Changing a nanobody's interface with a Vibrio helicase

The target is a superfamily II DNA and RNA helicase from Vibrio caribbeanicus.

Target sequence: MERNFFGQTTTPSSNILVPSLTGFVFDNHVLRHLADKSRQKQWILFTAECQRPCTEQLEYFQIHCDKIIQIKASQTKNEFEVASQAILSGNASTVVASENLTKYERGSLKRLGRKIGCEVFFISARKNTIH

Starting nanobody (VHH), numbered sequentially along the chain: QVQLAESGGGLVQPGGSLRLSCSASGGISEDDIVGWYRQAPGKQRELVASIEPAPSGETNYADSVKGRFTISRDNVEKRVYLEMNNLKPEDTAVYYCNAVREAGLYWGQGTQVTVSS

In silico complex, binder last:
């Protein structure tokens, strides 16, 4: 797994989550949830807008990164559409989306997730870091 | 499967008004979370207005339409409306209704609104 200082993904599968050096934005309860779910069959899906957990958090909580996919940004679908499609796919135990979503959108996704059996979290968006 | 349908779009001059309507098979329930989105050519869909389910019925608007657009719910006709006043050329878009109900999230096919002289 290859990282650079700017959090760029360099794996053969561009969808697999790569650790970020800027990832201290996650609450412990979210990280524990990710750890638990990363040992199950279903995927953990992140929208492209989300920050990634840092290496220390992934190691400390023993999170299986190969169960986590960061969905590529879409030219035609906004984050709300991408997140809702991810929940509805039935392939994810967890969807993580950004706080850039409106209050309406976050409420809609939470309600949808509760009915599908998919846990939904909202975290800080990826920050502009140098380069 | 629930299908949403939008109506009320059309061609209107700047400063004009339109009223969009959203319906569903079996009617839109007061328990549904409903939003209106729009999509201009070459852009992503954006939320324009939303209305929370009963009992709060809280409404929210994008800054670009605040004061000009009003979302409302009619529980007798089981529809949601978007009243659009003082329309501007930048309001030109396909307008979509979105609803969350039970284990589903639904979009309509969209209705074209064109603001042009």
């Amino acid at each position: 797994m290859e990282r650079n200082f700017f959090g760029q993904t360099t794996t053969p599968s561009s969808n697999i989550l790569v650790p970020s050096l800027t990832g201290f934005v996650f609450d412990n309860h979210v990280l524990r949830h990710l750890a638990d779910k990363s040992r199950q069959k279903q995927w953990i899906l992140f929208t492209a807008e989300c920050q990634r957990p840092c290496t220390e958090q992934l190691e400390y909580f023993q999170i299986h990164c190969d169960k986590i996919i960061q969905i590529k940004a879409s030219q035609t679908k906004n984050e709300f559409e991408v997140a809702s499609q991810a929940i509805l796919s039935g392939n994810a135990s967890t969807v993580v989306a950004s706080e850039n979503l409106t209050k309406y959108e976050r409420g809609s996704l939470k309600r949808l997730g509760r009915k599908i059996g998919c846990e939904v979290f909202f975290i800080s968006a990826r920050k502009n870091t140098i380069h | 499967q629930v299908q949403l349908a939008e109506s009320g779009g059309g061609l209107v001059q700047p400063g004009g008004s339109l009223r969009l309507s959203c319906s569903a098979s079996g009617g839109i329930s007061e328990d549904d979370i409903v939003g209106w989105y729009r999509q201009a050519p070459g852009k992503q869909r954006e939320l324009v207005a939303s209305i929370e389910p009963a009992p709060s019925g809280e409404t929210n608007y994008a800054d670009s339409v605040k004061g000009r657009f009003t979302i409302s719910r009619d529980n007798v006709e089981k529809r949601v409306y978007l009243e659009m006043n003082n329309l501007k050329p930048e309001d030109t878009a396909v307008y979509y209704c979105n609803a969350v109900r039970e284990a589903g999230l639904y979009w309509g096919q969209g209705t074209q609104v064109t603001v042009s002289s």

All structures and outcomes here are computed predictions, untested by experiment.

1. Changing the nanobody's isoleucine 33 to valine, in CDR1, is expected to enhance affinity. Valine is one carbon smaller but still rests against the target's Tyr104 and Arg111. Elsewhere, binder Glu52 gains a salt bridge to target Arg111, and binder Trp107 comes to lie against target Glu81. In this setting, the smaller side chain may let neighbouring residues settle closer. This mutant becomes the running best.

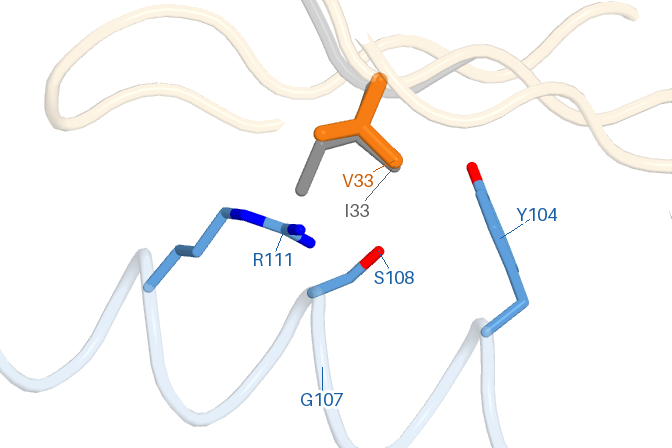
Isoleucine 33 to valine, with the old side chain in gray, the new one in orange, and target Tyr104, Gly107, Ser108 and Arg111 in blue. Throughout, dashed lines are the polar contacts of just the one model drawn; the text counts only contacts that most of the models share.

2. With valine 33 to tyrosine and glycine 35 to valine, both in CDR1, predicted affinity falls sharply. In the running best, Val33 meets target Tyr104 and Arg111, and the backbone of Gly35 hydrogen-bonds to that same tyrosine. The mutant cannot be placed reliably on the target. Enlarging both residues at once may crowd Tyr104, but neither change can be blamed alone.

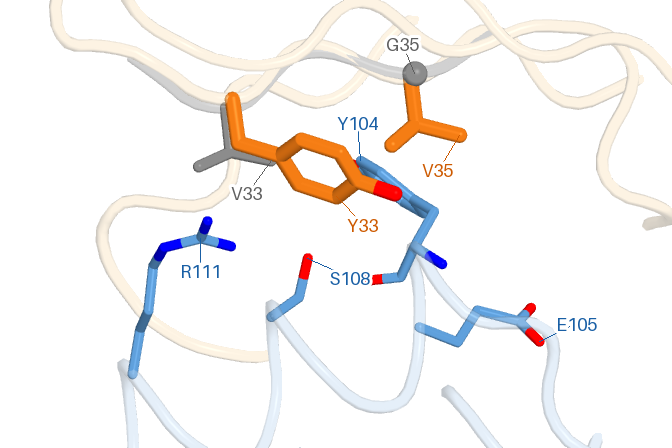
Valine 33 to tyrosine and glycine 35 to valine, laid onto the earlier pose beside target Tyr104, Glu105, Ser108 and Arg111.

3. A mutant combining glycine 35 to arginine with glutamate 58 to glutamine scores far below the running best. Glu58, in CDR2, forms a salt bridge with target Lys103, which neutral glutamine cannot reproduce. Arginine puts a long, positively charged side chain where only backbone meets target Tyr104. Either could be costly, and no dependable binding arrangement emerges to separate them.

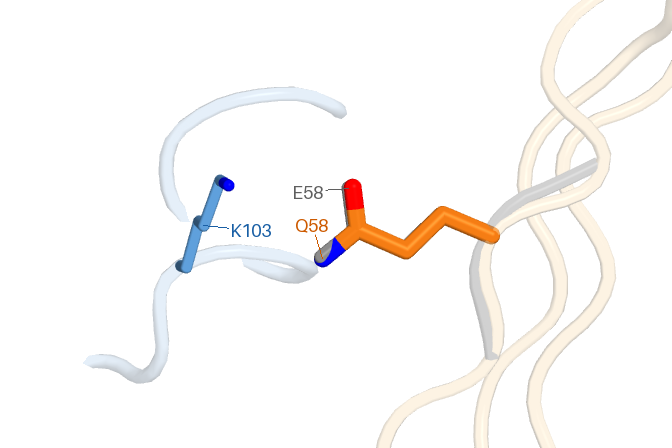
Glutamate 58 to glutamine, superimposed on the earlier pose near target Lys103.

4. Valine 34 to leucine, in CDR1, is expected to reduce affinity greatly. Val34 only grazes target Tyr104, yet the mutant's position on the target becomes uncertain. So faint a contact does not explain the loss. This side chain usually points into a nanobody's core, so leucine might disturb the neighbouring binder residues 33 and 35.

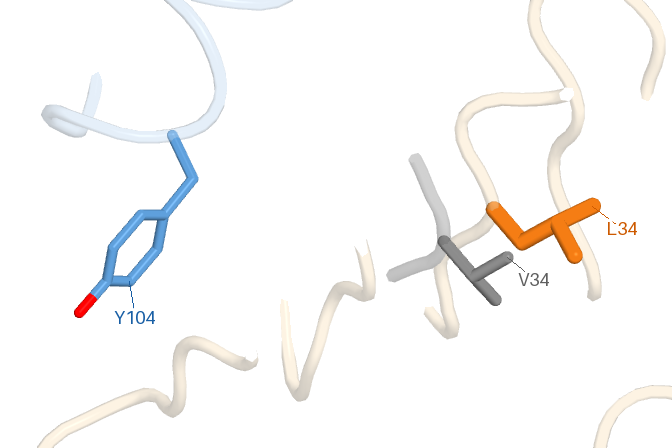
Valine 34 to leucine, shown with target Tyr104.

5. On changing glycine 104 to isoleucine in the binder's CDR3, predicted affinity falls steeply. The glycine lies just within reach of target Leu112, and no trustworthy complex is found for the mutant. Although isoleucine suits a leucine neighbour chemically, the loop may need the small size or backbone freedom of glycine.

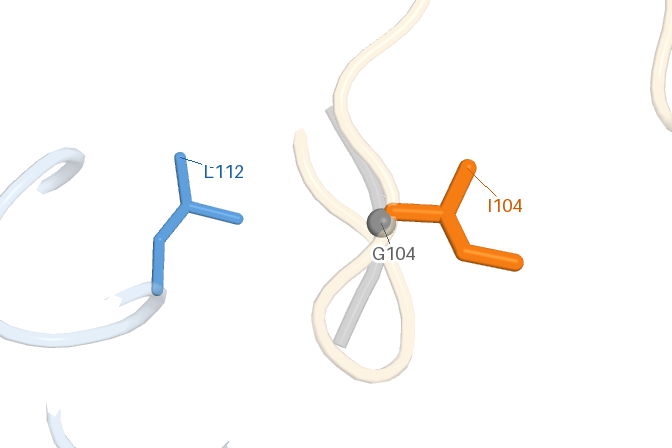
Binder glycine 104 to isoleucine, next to target Leu112.

6. The change of glycine 35 to proline scores far below the running best. Gly35 bonds to target Tyr104 through its backbone, whereas the proline mutant has no well-defined placement. Proline lacks an amide hydrogen and restricts the chain's geometry, so it probably disrupts that bond or the strand that presents it.

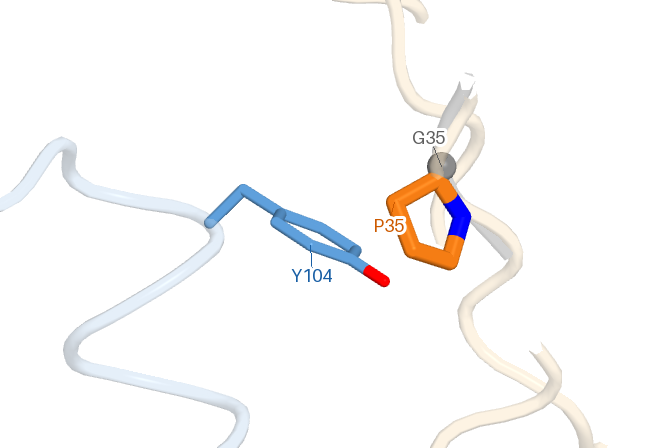
Glycine 35 to proline, overlaid on the earlier pose with target Tyr104.

7. Together, glutamate 102 to aspartate and leucine 105 to phenylalanine, in CDR3, are expected to reduce affinity substantially. Binder Glu102 only brushes target Lys115, while binder Leu105 sits against the hydrophobic pair of target Phe80 and Leu112. The mutant's contacts cannot be assigned with confidence. A rigid ring may fit that patch poorly, although the shortened acid could also contribute.

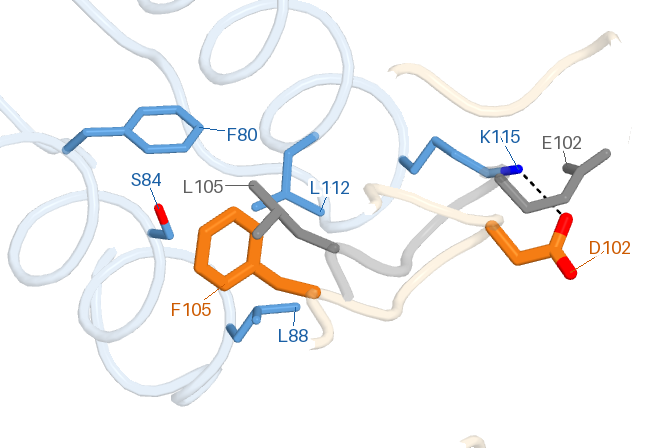
Leucine 105 to phenylalanine and glutamate 102 to aspartate, with target Phe80, Ser84, Leu88, Leu112 and Lys115.

8. With glycine 35 to tyrosine and proline 55 to valine, predicted affinity rises. In place of glycine's backbone bond, Tyr35 lies against target Tyr104, Glu105 and Ser108, hydrogen-bonding to the backbone of the first two and to Ser108. Position 55, in CDR2, has no lasting target contact before or after. The framework contacts shift too: binder Gln39 bonds to the backbone of target Thr76, and binder Gln44 meets that threonine and forms a backbone-to-backbone bond with target Gln75. In exchange, binder Val33, Tyr37 and Leu47 lose their packing with target Arg111, Glu105 and Tyr104, respectively. Tyrosine offers a flat ring and a hydroxyl that valine, arginine and proline lack, which may explain the gain, though its effect is not isolated. Both changes pass into the running best.

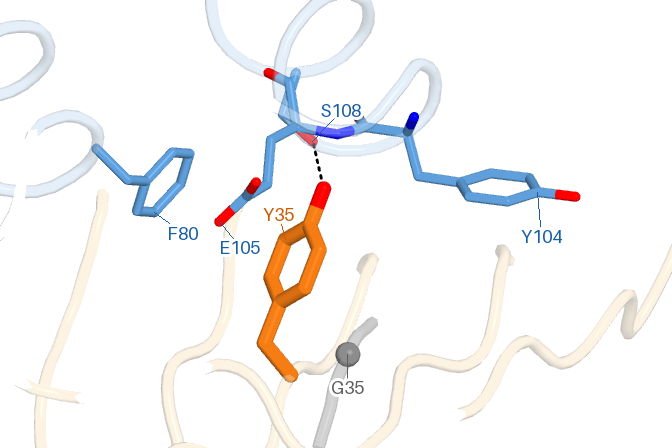
Glycine 35 to tyrosine, among target Phe80, Tyr104, Glu105 and Ser108.

9. Pairing serine 50 to alanine with glycine 104 to aspartate makes predicted affinity fall a long way. Binder Ser50 and Gly104 have only marginal contact with target Tyr104 and Leu112, respectively, and the mutant finds no convincing orientation. The result fits a need for glycine in CDR3, as in mutant 5, but losing the serine hydroxyl in CDR2 may matter too.

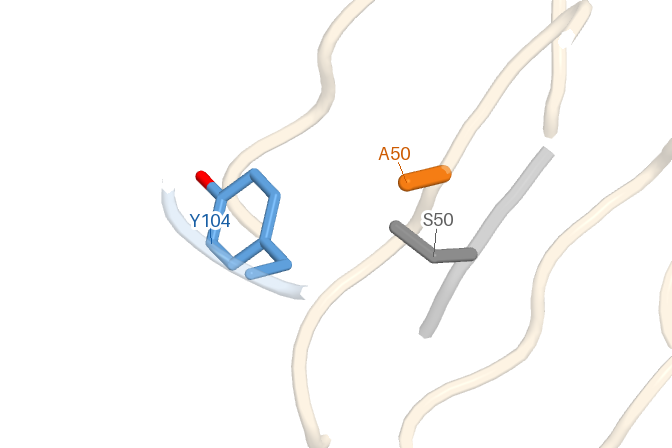
Serine 50 to alanine, beside target Tyr104.

10. The mutant carrying glutamate 52 to aspartate and glutamate 58 to aspartate scores far below the running best. Both CDR2 glutamates now lean on target Tyr104, and Glu58 also hydrogen-bonds to it. The aspartates keep the charge but yield no reliable complex, suggesting that side-chain reach matters at one or both positions.

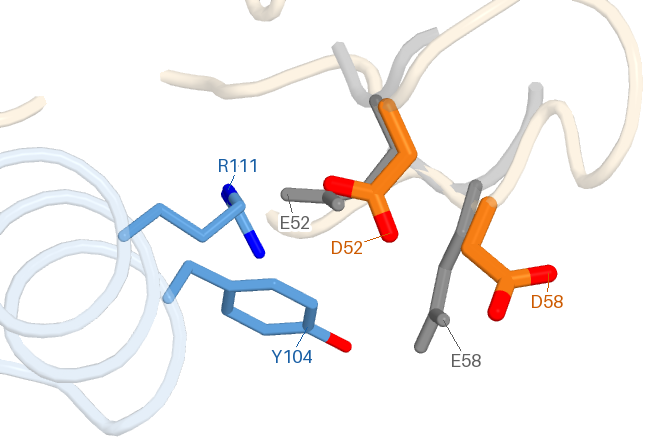
Glutamates 52 and 58 to aspartate, with target Tyr104 and Arg111.

11. Changing valine 33 to alanine is expected to reduce affinity severely. With Tyr35 in the binder, Val33 only skims target Ser108 and Arg111, yet trimming it leaves the binding mode unresolved. Those light contacts do not account for the result. Valine may help support the interface in the arrangement it takes around Tyr35.

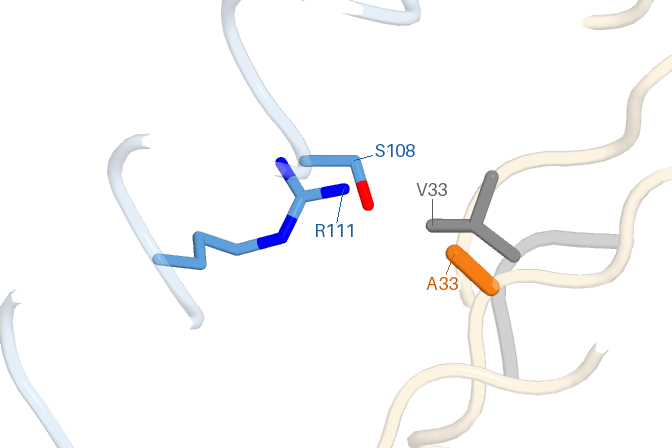
Valine 33 to alanine, near target Ser108 and Arg111.

12. Predicted affinity falls sharply with leucine 105 to isoleucine. Like leucine, the binder's Ile105 nestles against target Phe80 and Leu112, and it also reaches target Ser84, so the contacts offer no clear explanation. Branching closer to the backbone may strain CDR3 or fit the patch less well. An added contact need not mean a better design.

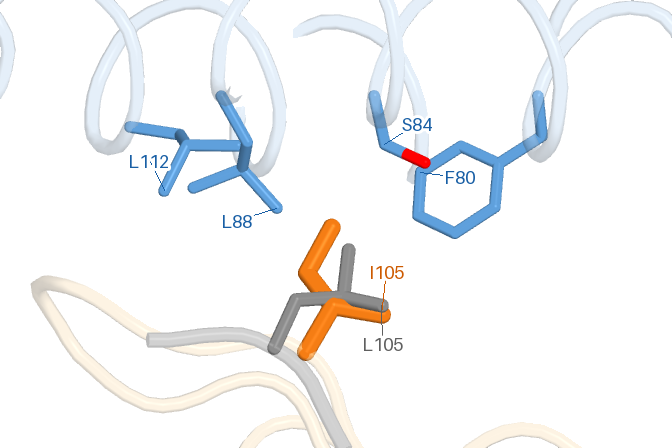
Leucine 105 to isoleucine, facing target Phe80, Ser84, Leu88 and Leu112.

13. Serine 50 to arginine scores far below the running best. The small serine sits at the edge of target Tyr104, and the arginine mutant cannot be positioned with any certainty. Arginine is probably too long for this spot, and its charge may be unwelcome near target Lys103.

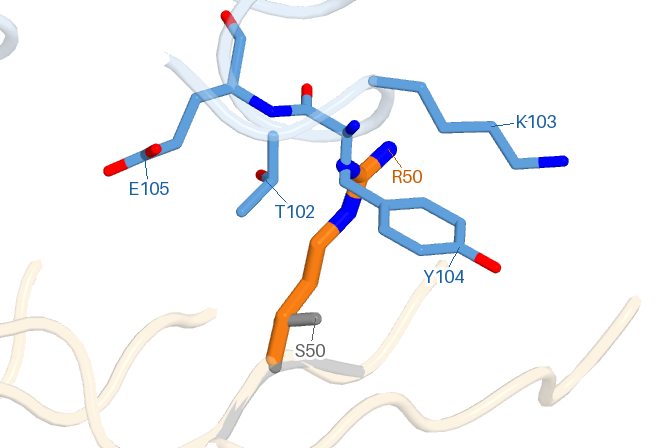
Serine 50 to arginine, laid onto the earlier pose with target Thr102, Lys103, Tyr104 and Glu105.

14. The change of glutamate 52 to tyrosine is expected to reduce affinity greatly. Glu52 lies alongside target Tyr104, while no credible placement is obtained with tyrosine. The bulky ring may crowd the site, and it removes a negative charge near target Arg111, the salt-bridge partner seen in mutant 1.

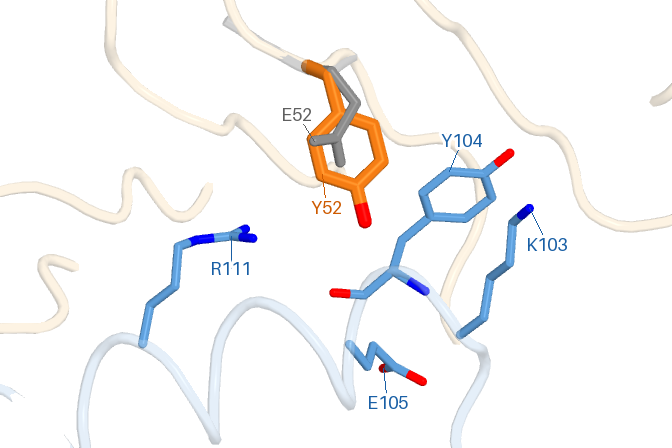
Glutamate 52 to tyrosine, superimposed on the earlier pose among target Lys103, Tyr104, Glu105 and Arg111.

15. With valine 33 to threonine and glutamate 58 to methionine, predicted affinity falls steeply. Threonine adds polarity where valine lightly meets target Ser108 and Arg111, and methionine gives up the carboxylate with which Glu58 can hydrogen-bond to target Tyr104. The new contacts are uncertain. Glutamine, aspartate and methionine at position 58 all accompany large losses, but always alongside another change.

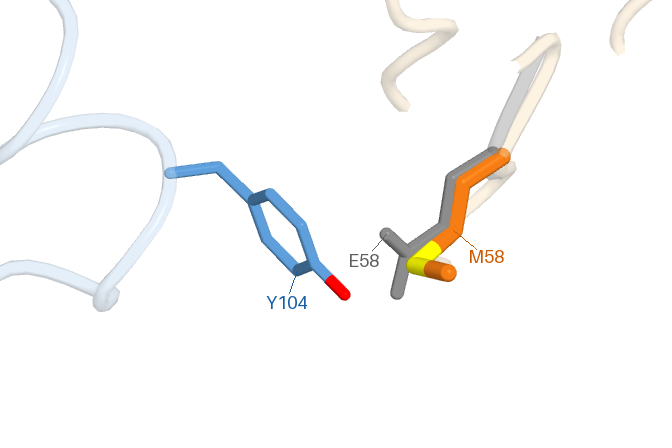
Glutamate 58 to methionine, overlaid on the earlier pose beside target Tyr104.

16. A mutant combining valine 33 to alanine with tyrosine 35 to glycine scores far above the running best. Ala33 now rests on target Tyr104, where valine only skimmed target Ser108 and Arg111. The contacts of the Tyr35 side chain disappear, and Gly35 recovers its backbone bond to Tyr104. Binder Tyr37 gains packing with target Tyr104 and Glu105, and binder Leu47 shifts from Glu105 to Tyr104. The bonds from binder Gln39 and Gln44 to target Thr76 and Gln75, respectively, are lost. Since the same alanine fares badly in mutant 11, its effect depends on position 35. Two small residues together plausibly let the target's tyrosine sit more snugly against the nanobody. This mutant becomes the running best.

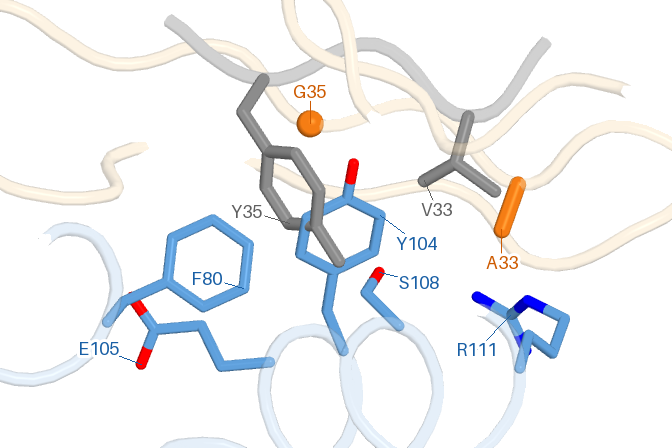
Tyrosine 35 to glycine and valine 33 to alanine, with target Phe80, Tyr104, Glu105, Ser108 and Arg111.

17. With alanine 54 to serine and glycine 57 to asparagine, predicted affinity is essentially unchanged. Neither CDR2 position holds a persistent contact with the target in either form, which probably explains why more polar residues are tolerated. The changes are not carried forward.

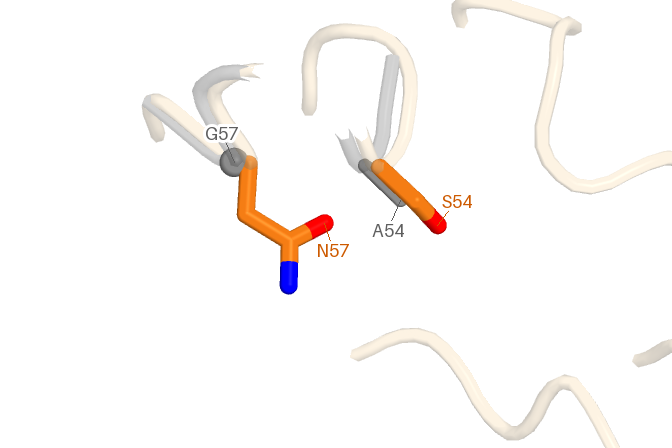
Alanine 54 to serine and glycine 57 to asparagine, with no target residue close enough to draw.

The best design overall is mutant 16, which scores far above the starting nanobody and has a confidently predicted interface. Its net changes are isoleucine 33 to alanine and proline 55 to valine, the latter never tested alone.

Final sequence: QVQLAESGGGLVQPGGSLRLSCSASGGISEDDAVGWYRQAPGKQRELVASIEPAVSGETNYADSVKGRFTISRDNVEKRVYLEMNNLKPEDTAVYYCNAVREAGLYWGQGTQVTVSS

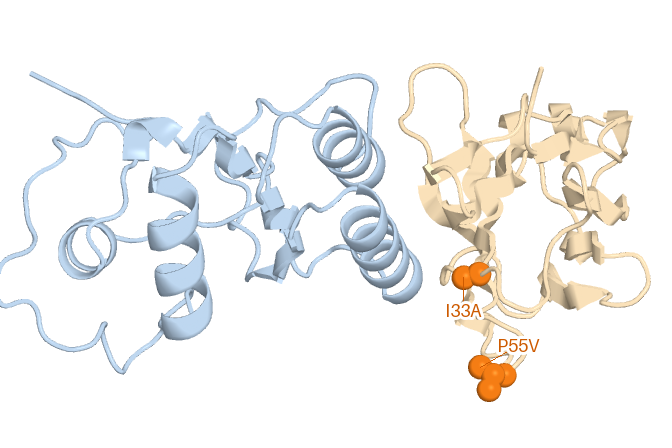
The final complex, with the target in pale blue, the binder in pale orange, and the side chains that differ from the start as orange spheres.

The predictions favor a binder that surrounds the target's Tyr104. Binder Ala33, Tyr37, Leu47 and Ser50 lie against it, while Asn98 and the backbone of Gly35 supply hydrogen bonds. Positions 33 and 35 are best chosen together: alanine with glycine scores highest, valine with tyrosine is a workable alternative, and alanine with tyrosine scores poorly.

The target's hydrophobic surface is met by aromatic and aliphatic side chains. Binder Tyr37, Leu105 and Trp107 cover target Phe80, helped by Asn98, and binder Val100 joins Leu105 on target Leu112. Polar partners complete the modelled interface. Binder Gln44 bonds to the backbone of target Ser74 and Lys77, binder Tyr37 bonds to target Glu105, and binder Arg45 and Glu58 form salt bridges with target Glu81 and Lys103, respectively. The framework residues, Asn98 and Val100 are never varied, so their roles rest on modelled contacts alone.

In the binder, the predictions disfavor leucine at 34, proline at 35, arginine at 50, tyrosine at 52, and isoleucine at 104 or 105. They favor keeping Val34, Ser50, Glu52, Gly104, Leu105 and, on less direct evidence, Glu58. Even conservative changes can be costly near the target's Tyr104 and Phe80, whereas binder positions 54 and 57, away from the interface, appear to tolerate small polar side chains.